The binding site on this target, a DUF1876 domain-containing protein from Catellatospora, posed a problem of mixed chemistry. A helical face interspersed valine, leucine and alanine with charged and polar side chains, beside a strand and loop bearing histidine, arginine and aspartate. A binder had to cover the nonpolar surface while accommodating the polar groups around it.

Target sequence: MANRTRWIIELDIEEDSEERSTYAVARLRRDGAVLEATGTAHRHPRDLDLARVGDDLAAARALVELASALQTDAGQVLEKFGANPPPQP

Starting 90-residue minibinder: SKELSDEEKEKLIDEYAEITEENINEVLKAKKEGKIKSKSDAKNAYGNFVLAALRIANKFAEKVEGYATGIELLKIVKSAAEELKKKLEQ

Modelled complex:
């Protein structure tokens, strides 16, 4: 039978107009723990001041960092159990 | 972040392009050495390359005030990904 695991990623975005900066935090909650990553975007004064652009860029960068963290975790698990695999269910 | 001159931005873009080309060559070297054998291996290598390239591009872009440099770096990622995909399918 297929086994299904469902994760939810939450994105929190903060816009700081004084610093012309957008800050995104991506959070994945699994097994009672939180995997967290951040991304930022910096507008030049000559860029159009459209919040969506900064939001999209910061969020995308946070999501890339979260994906990288998942890849790192998978690698660490494989290395940790390479000589002593956990019991199969 | 820091506002860079046009010359400094161009040097940053060139540096990224060199890193990206080196990373393409490392994947192709692994294929030549027999470490990428199956279609699944090739898909994994491609995905790992794209993610790493995006991560590095974002790290460069976050150093620079303004959106334009980061957008130029993403164009390099897209071109490099297309090149690697073709070479892995050969």
């Amino acid at each position: 039978m297929a086994n299904r695991t469902r994760w939810i990623i939450e994105l929190d975005i903060e816009e700081d107009s004084e610093e012309r900066s957008t800050y995104a935090v991506a959070r994945l909650r699994r097994d009672g723990a939180v995997l967290e990553a951040t991304g930022t975007a910096h507008r030049h004064p000559r860029d159009l001041d459209l919040a969506r652009v900064g939001d999209d860029l910061a969020a995308a960068r946070a999501l890339v960092e979260l994906a990288s963290a998942l890849q790192t975790d998978a690698g660490q698990v494989l290395e940790k159990f390479g000589a002593n695999p956990p019991p199969q269910p | 972040s820091k506002e860079l001159s046009d010359e400094e931005k161009e040097k940053l873009i060139d540096e990224y392009a060199e890193i990206t080309e080196e990373n393409i060559n490392e994947v192709l070297k692994a294929k030549k050495e027999g470490k990428i054998k199956s279609k699944s291996d090739a898909k994994n290598a491609y995905g790992n390359f794209v993610l790493a390239a995006l991560r590095i591009a974002n790290k460069f872009a976050e150093k620079v005030e303004g959106y334009a440099t980061g957008i130029e770096l993403l164009k390099i990622v897209k071109s490099a990904a297309e090149e690697l995909k073709k070479k892995l399918e050969q």

All structures were computed models, and all binding outcomes were predictions drawn from them rather than measurements.

## Round 1

The binder with S1M, E62D and E65N was predicted to underperform the parent sequence, here the starting design, and no reliable complex emerged. In the parent, binder S1 lay against target H42, while binder E62 touched target R61 and hydrogen-bonded to the T40 backbone. Binder E65 formed a salt bridge with target R20 and contacted H44. Shortening both glutamates and neutralizing one may have compromised these polar contacts.

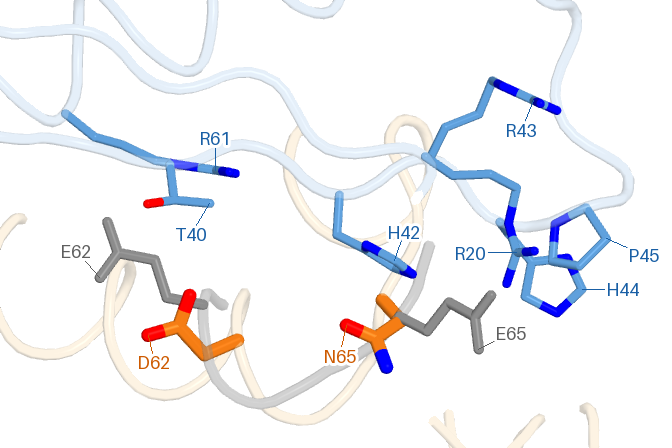
Binder E65N and E62D near target R20, T40, H44 and R61, with old side chains gray, new ones orange and target residues blue. Dashes in these pictures mark polar contacts in a single prediction; the text goes by what most predictions agree on, which may be fewer bonds.

## Round 2

I24L, R55L and G70S together strengthened predicted binding. In helix 2, leucine 55 gave up the arginine's salt bridge with target E65, but still contacted E65 and S68 and added V64, a natural nonpolar partner. In helix 3, glycine 70 had only grazed target R61, whereas serine hydrogen-bonded to it and met L57. Binder position 24 stayed off the interface.

Elsewhere, binder D6 gained a salt bridge with target R46, binder K9 hydrogen-bonded to H44 while nearing the like-charged R46, and binder S1 left H42. All three substitutions were carried forward.

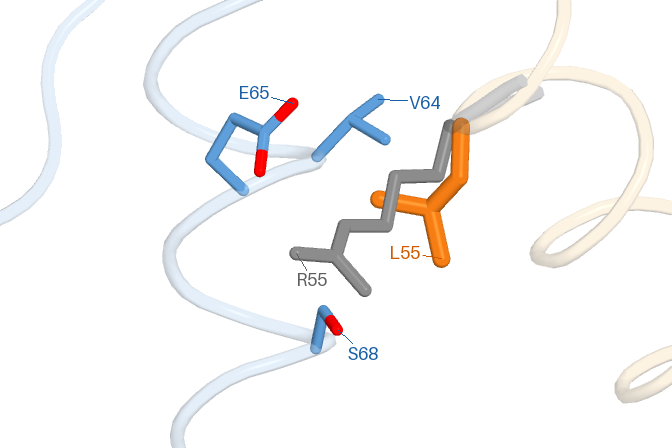
Binder R55L beside target V64, E65 and S68.

## Round 3

When L51D, A61R and Y67H were introduced, modelled binding weakened greatly, and the binder could not be placed with confidence. Binder L51 had covered target A67 and Q71, and binder Y67 had nestled among target H42, R43, D47, V53, G54 and L57. Both replacements reduced nonpolar surface, while the new arginine risked repulsion from target R61. Any of these could have contributed.

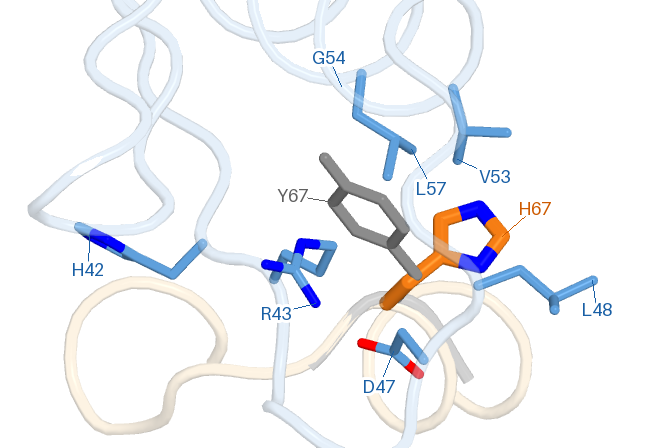
Binder Y67H, overlaid on the parent's pose, among target H42, R43, D47, V53, G54 and L57.

## Round 4

With S1F and K59F made, the binder was expected to bind worse. The terminal phenylalanine reached target H42, which the parent's serine did not, but binder position 59 made no lasting contact with either side chain. Binder K9 lost its hydrogen bond to target H44. The added aromatic surface thus brought no net benefit, and the parent was kept.

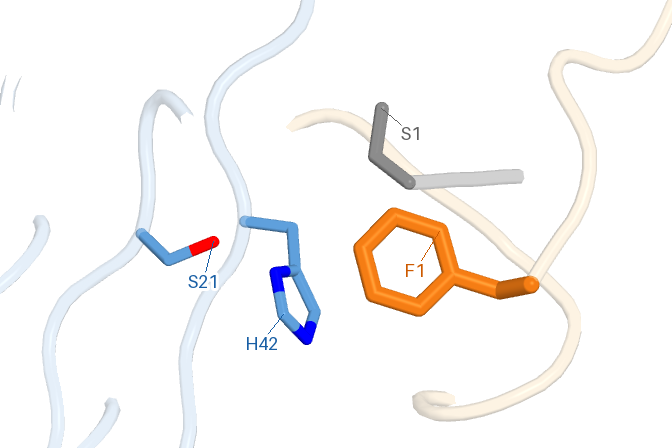
Binder S1F near target S21 and H42, with the old binder overlaid on the new pose.

## Round 5

A61M and A68R were tried, and binding dropped sharply in the model. Methionine rested against target R61, which the alanine had only brushed. However, the backbone hydrogen bond from binder position 68 to target D47 gave way to a marginal contact, with no salt bridge from the arginine, and binder L55 lost target E65. The larger side chains may have disturbed the seating of the helices.

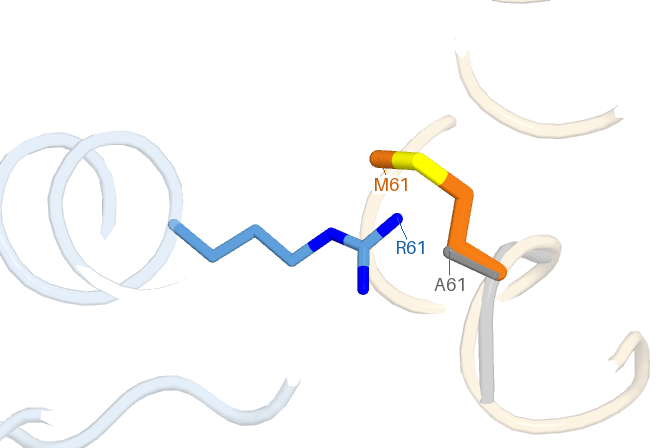
Binder A61M beside target R61.

## Round 6

With D6H, L54T and L55F, predicted affinity decreased steeply, and the model settled on no dependable arrangement. D6H removed the acid paired with target R46. Binder L54 and L55 had both lain against target V64, and a smaller, polar threonine beside a bulky ring plausibly fitted that patch less well than two leucines.

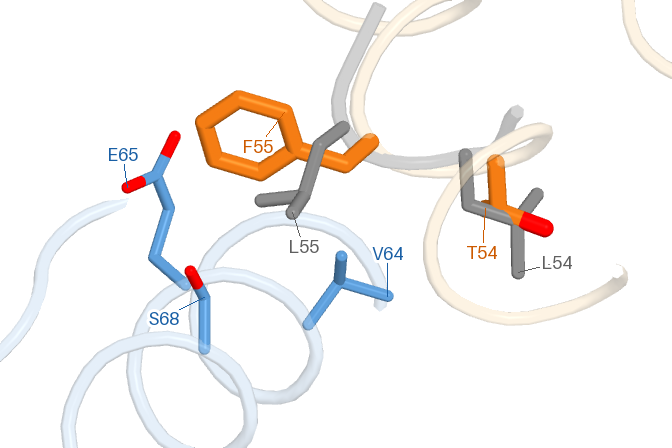
Binder L55F and L54T near target V64, E65 and S68.

## Round 7

The binder carrying L51P, E65D and Y67R was predicted to fall far short of the parent sequence, with its position unresolved. Proline probably strained helix 2 where leucine had met target A67 and Q71. Arginine at binder position 67 brought charge toward target V53 and L57 in place of an aromatic ring. The shorter acid at binder position 65 might not have reached target R20, but its effect could not be separated.

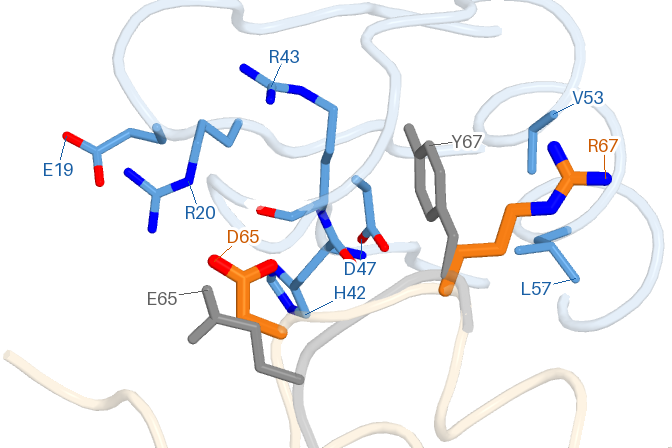
Binder Y67R and E65D, overlaid on the parent's pose, near target R20, H42, D47, V53 and L57.

## Round 8

L55F, N58Y and A61L greatly weakened computed binding and yielded no credible complex. In the parent, binder N58 touched target R61 and hydrogen-bonded to its backbone and to target E65, a close polar fit that tyrosine was unlikely to reproduce. All three substitutions enlarged side chains facing the target helix, from R61 to S68, so crowding was a reasonable explanation.

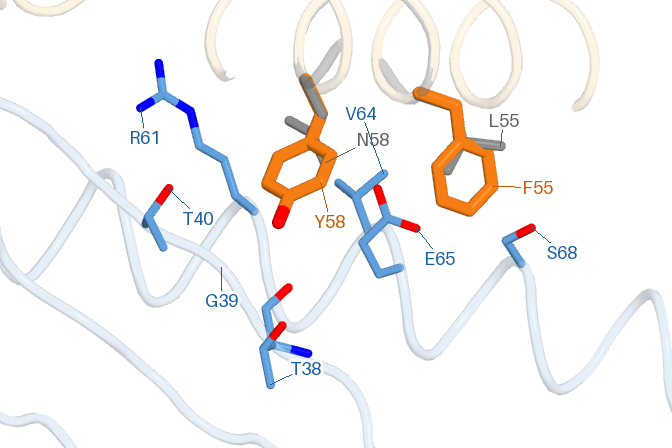
Binder L55F and N58Y, overlaid on the parent's pose, near target R61, V64, E65 and S68.

## Round 9

Introducing L55M, K59Y and S70N weakened predicted binding. Binder position 55 left target V64, E65 and S68 for I9, L63 and A67. Tyrosine 59 contacted target L11, D56 and A59, hydrogen-bonding to D56, where lysine had made no lasting contact. Asparagine 70 retained neither of the serine's partners, target L57 and R61, and binder K9 and N58 lost hydrogen bonds to target H44 and the R61 backbone, respectively. The binder appeared to have shifted to a less favorable patch.

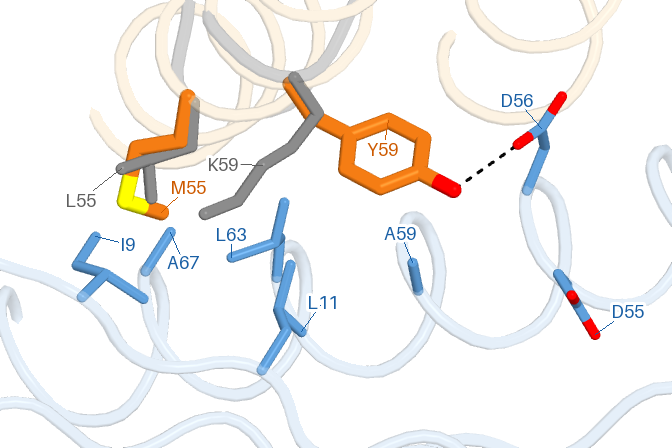
Binder L55M and K59Y near target I9, L11, D56, A59, L63 and A67, with the old binder overlaid on the new pose.

## Round 10

Once D6E and N48L were made, the binder was predicted to bind less well. Glutamate preserved the salt bridge with target R46, and leucine, like asparagine, only skimmed target Q71. Binder K9 moved away from R46, which should have eased repulsion. The contacts therefore did not explain the decline.

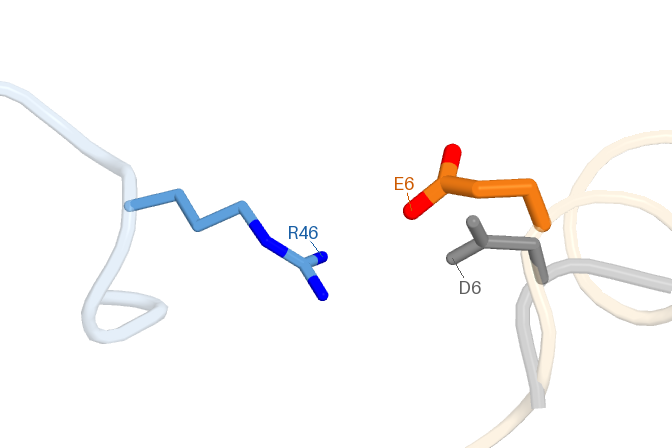
Binder D6E beside target R46.

## Round 11

E65D and A68Q were tested, and binding rose according to the model. In the binder's loop, aspartate 65 lay against target H42 instead of pairing with R20 and touching H44. Glutamine 68 only grazed target D47, without the earlier backbone hydrogen bond. Binder K9 withdrew from target H44 and R46, and binder N58 lost its bond to the target R61 backbone.

Polar bonds were mostly lost, so the gain had no clear explanation, although a better fit against H42 or reduced repulsion was possible. This variant became the parent sequence.

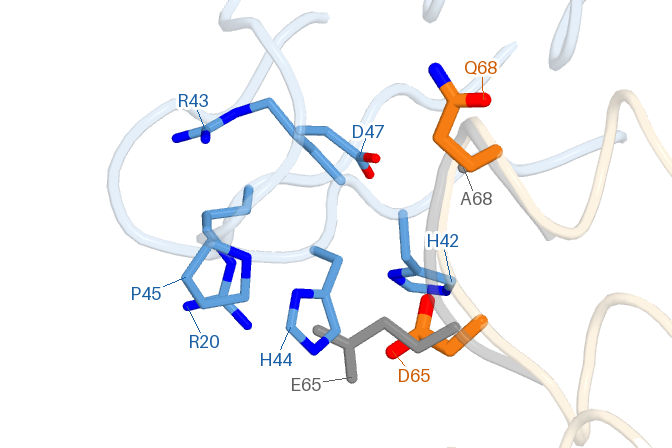
Binder E65D and A68Q near target R20, H42, H44 and D47.

## Round 12

With E3Y, D6F and Y67H, affinity was expected to decrease markedly. Tyrosine 3 turned faint contacts into a hydrogen bond with target R20 and packing against H44 and P45, but phenylalanine 6 forfeited the salt bridge with R46. Histidine 67 kept most of the tyrosine's partners and added target A41 and a hydrogen bond to the H42 backbone. It lost target G54, including a hydrogen bond to that backbone, and binder S70 slipped off target L57. The smaller ring may have filled this pocket less completely.

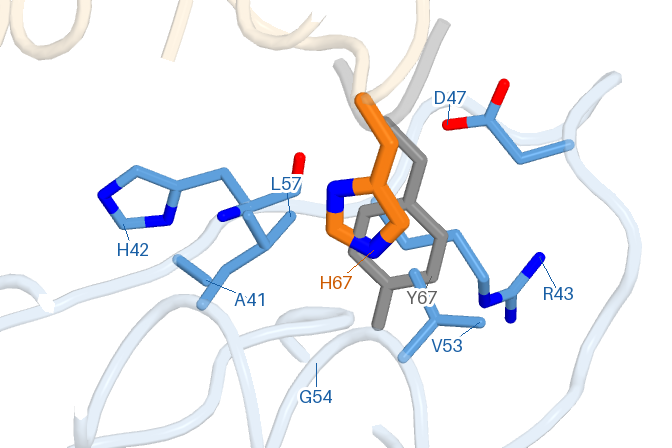
Binder Y67H among target A41, H42, R43, D47, V53, G54 and L57.

## Round 13

The binder with E26K and T69P was predicted to underperform the parent sequence by a wide margin, and its docking was uncertain. Neither binder position had been in sustained contact with the target. Proline early in helix 3, or the charge reversal in helix 1, might have acted indirectly, but the contacts gave no answer.

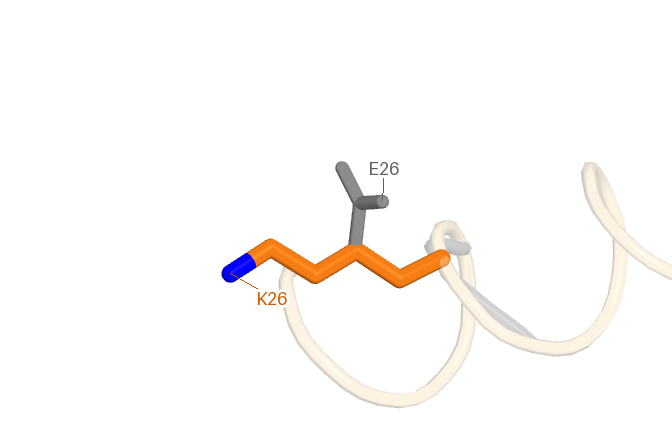
Binder E26K, overlaid on the parent's pose, with no target residue close enough to be drawn.

## Round 14

T20I and E72R strengthened modelled binding. These binder positions, in helices 1 and 3, stayed clear of the target before and after, yet binder N58 recovered its hydrogen bond to the target R61 backbone. An effect through the binder's own fold was plausible, since isoleucine is more hydrophobic and more helix-compatible than threonine. Both substitutions were retained.

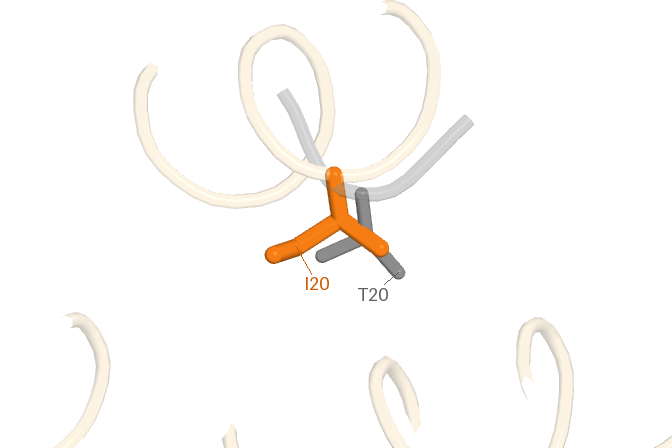
Binder T20I, with no target residue close enough to be drawn.

## Round 15

When T69P, L73M and L74N were introduced, predicted binding stayed about the same, so the parent was kept. Binder positions 69 and 73 remained off the interface, and position 74 brushed target L57 as either leucine or asparagine. Binder L55 lost target E65, and binder K9 again approached target R46. Proline 69 was tolerated here, which argued against blaming it alone for round 13.

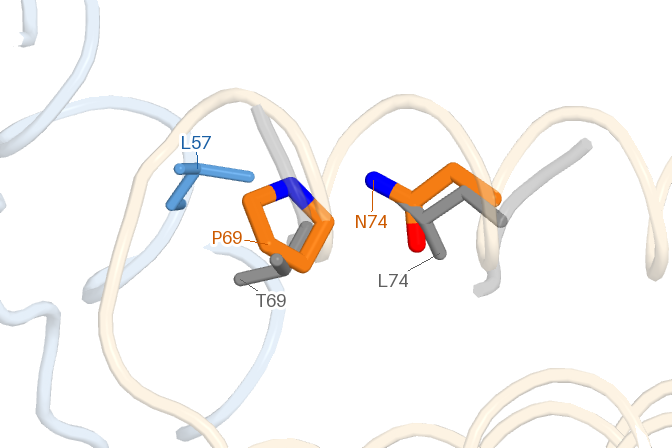
Binder L74N and T69P, with target L57.

## Round 16

With E26K, L73M and L74N made, the binder was expected to bind better. Binder positions 26 and 73 had no persistent target contact, position 74 still only grazed target L57, and binder K9 neared the like-charged R46. These contacts did not account for the gain. Unlike in round 15, binder L55 kept its contact with target E65. Because E26K had also featured in round 13, its effect seemed to depend on context. All three substitutions were adopted.

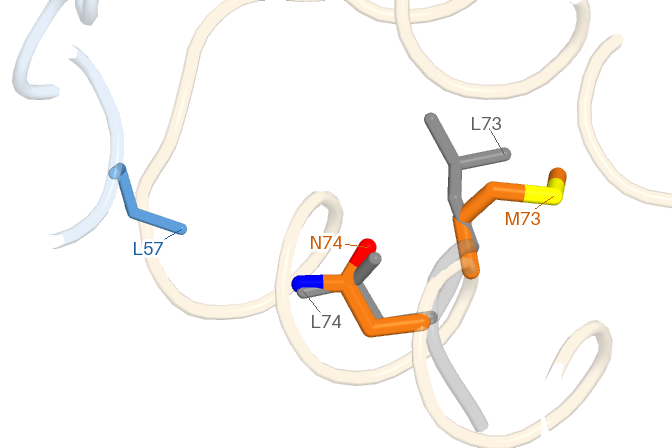
Binder L74N and L73M, with target L57.

## Round 17

Y67K, S70N and N74R were tried, and modelled binding fell drastically, leaving no trustworthy complex. Lysine removed the ring that had sat against target V53, G54 and L57. Asparagine replaced the compact serine that touched L57 and hydrogen-bonded to target R61, and arginine added positive charge near L57. Together they probably disrupted the fit of helix 3.

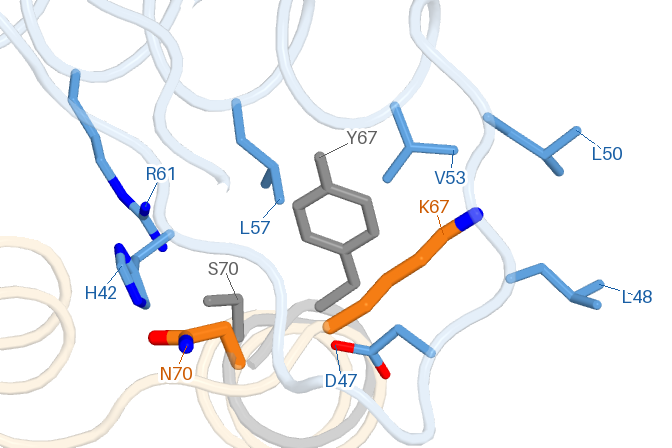
Binder Y67K and S70N, overlaid on the parent's pose, near target H42, D47, V53, L57 and R61.

## The resulting design

The best design came from round 16 and combined T20I, I24L, E26K, R55L, E65D, A68Q, G70S, E72R, L73M and L74N. Its interface was modelled with confidence, and it was predicted to bind far better than the starting design.

Final sequence: SKELSDEEKEKLIDEYAEIIEENLNKVLKAKKEGKIKSKSDAKNAYGNFVLAALLIANKFAEKVDGYQTSIRMNKIVKSAAEELKKKLEQ

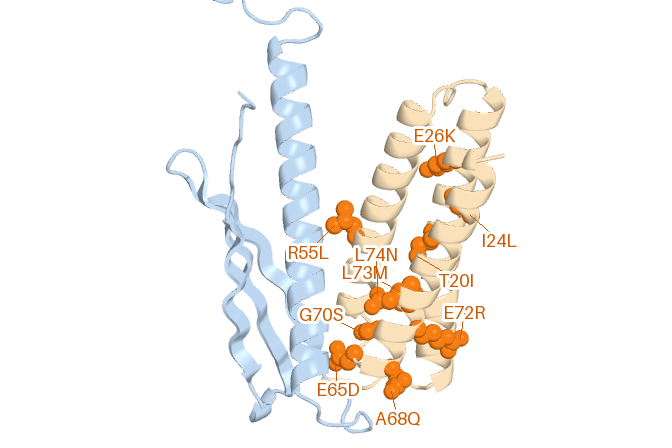
The whole final complex, with the target pale blue, the binder pale orange and side chains that differ from the start shown as orange spheres.

No substitution was tested alone, so the preferences at individual positions remained inferences. The predictions favored tyrosine at binder position 67, lying between the target's H42 to D47 segment and V53, G54 and L57. Backbone hydrogen bonds from binder G66 to target H42 and from Y67 to target D47 supported it, alongside binder D65 against H42. A small hydroxyl side chain at binder position 70 suited target L57 and R61.

Along helix 2, the models favored leucines at binder positions 51, 54 and 55 to cover target V64, A67 and S68. Asparagine 58 hydrogen-bonded to target R61 and E65, and asparagine 48 to target Q71. In helix 1, aspartate 6 complemented target R46.

The predictions disfavored variants with histidine or a basic residue at binder position 67, aspartate or proline at 51, phenylalanine at 55, aromatics at 59, larger side chains at 61 or asparagine at 70. Overall, they favored a snug aromatic and aliphatic center bordered by short polar side chains, without extra bulk against the target helix.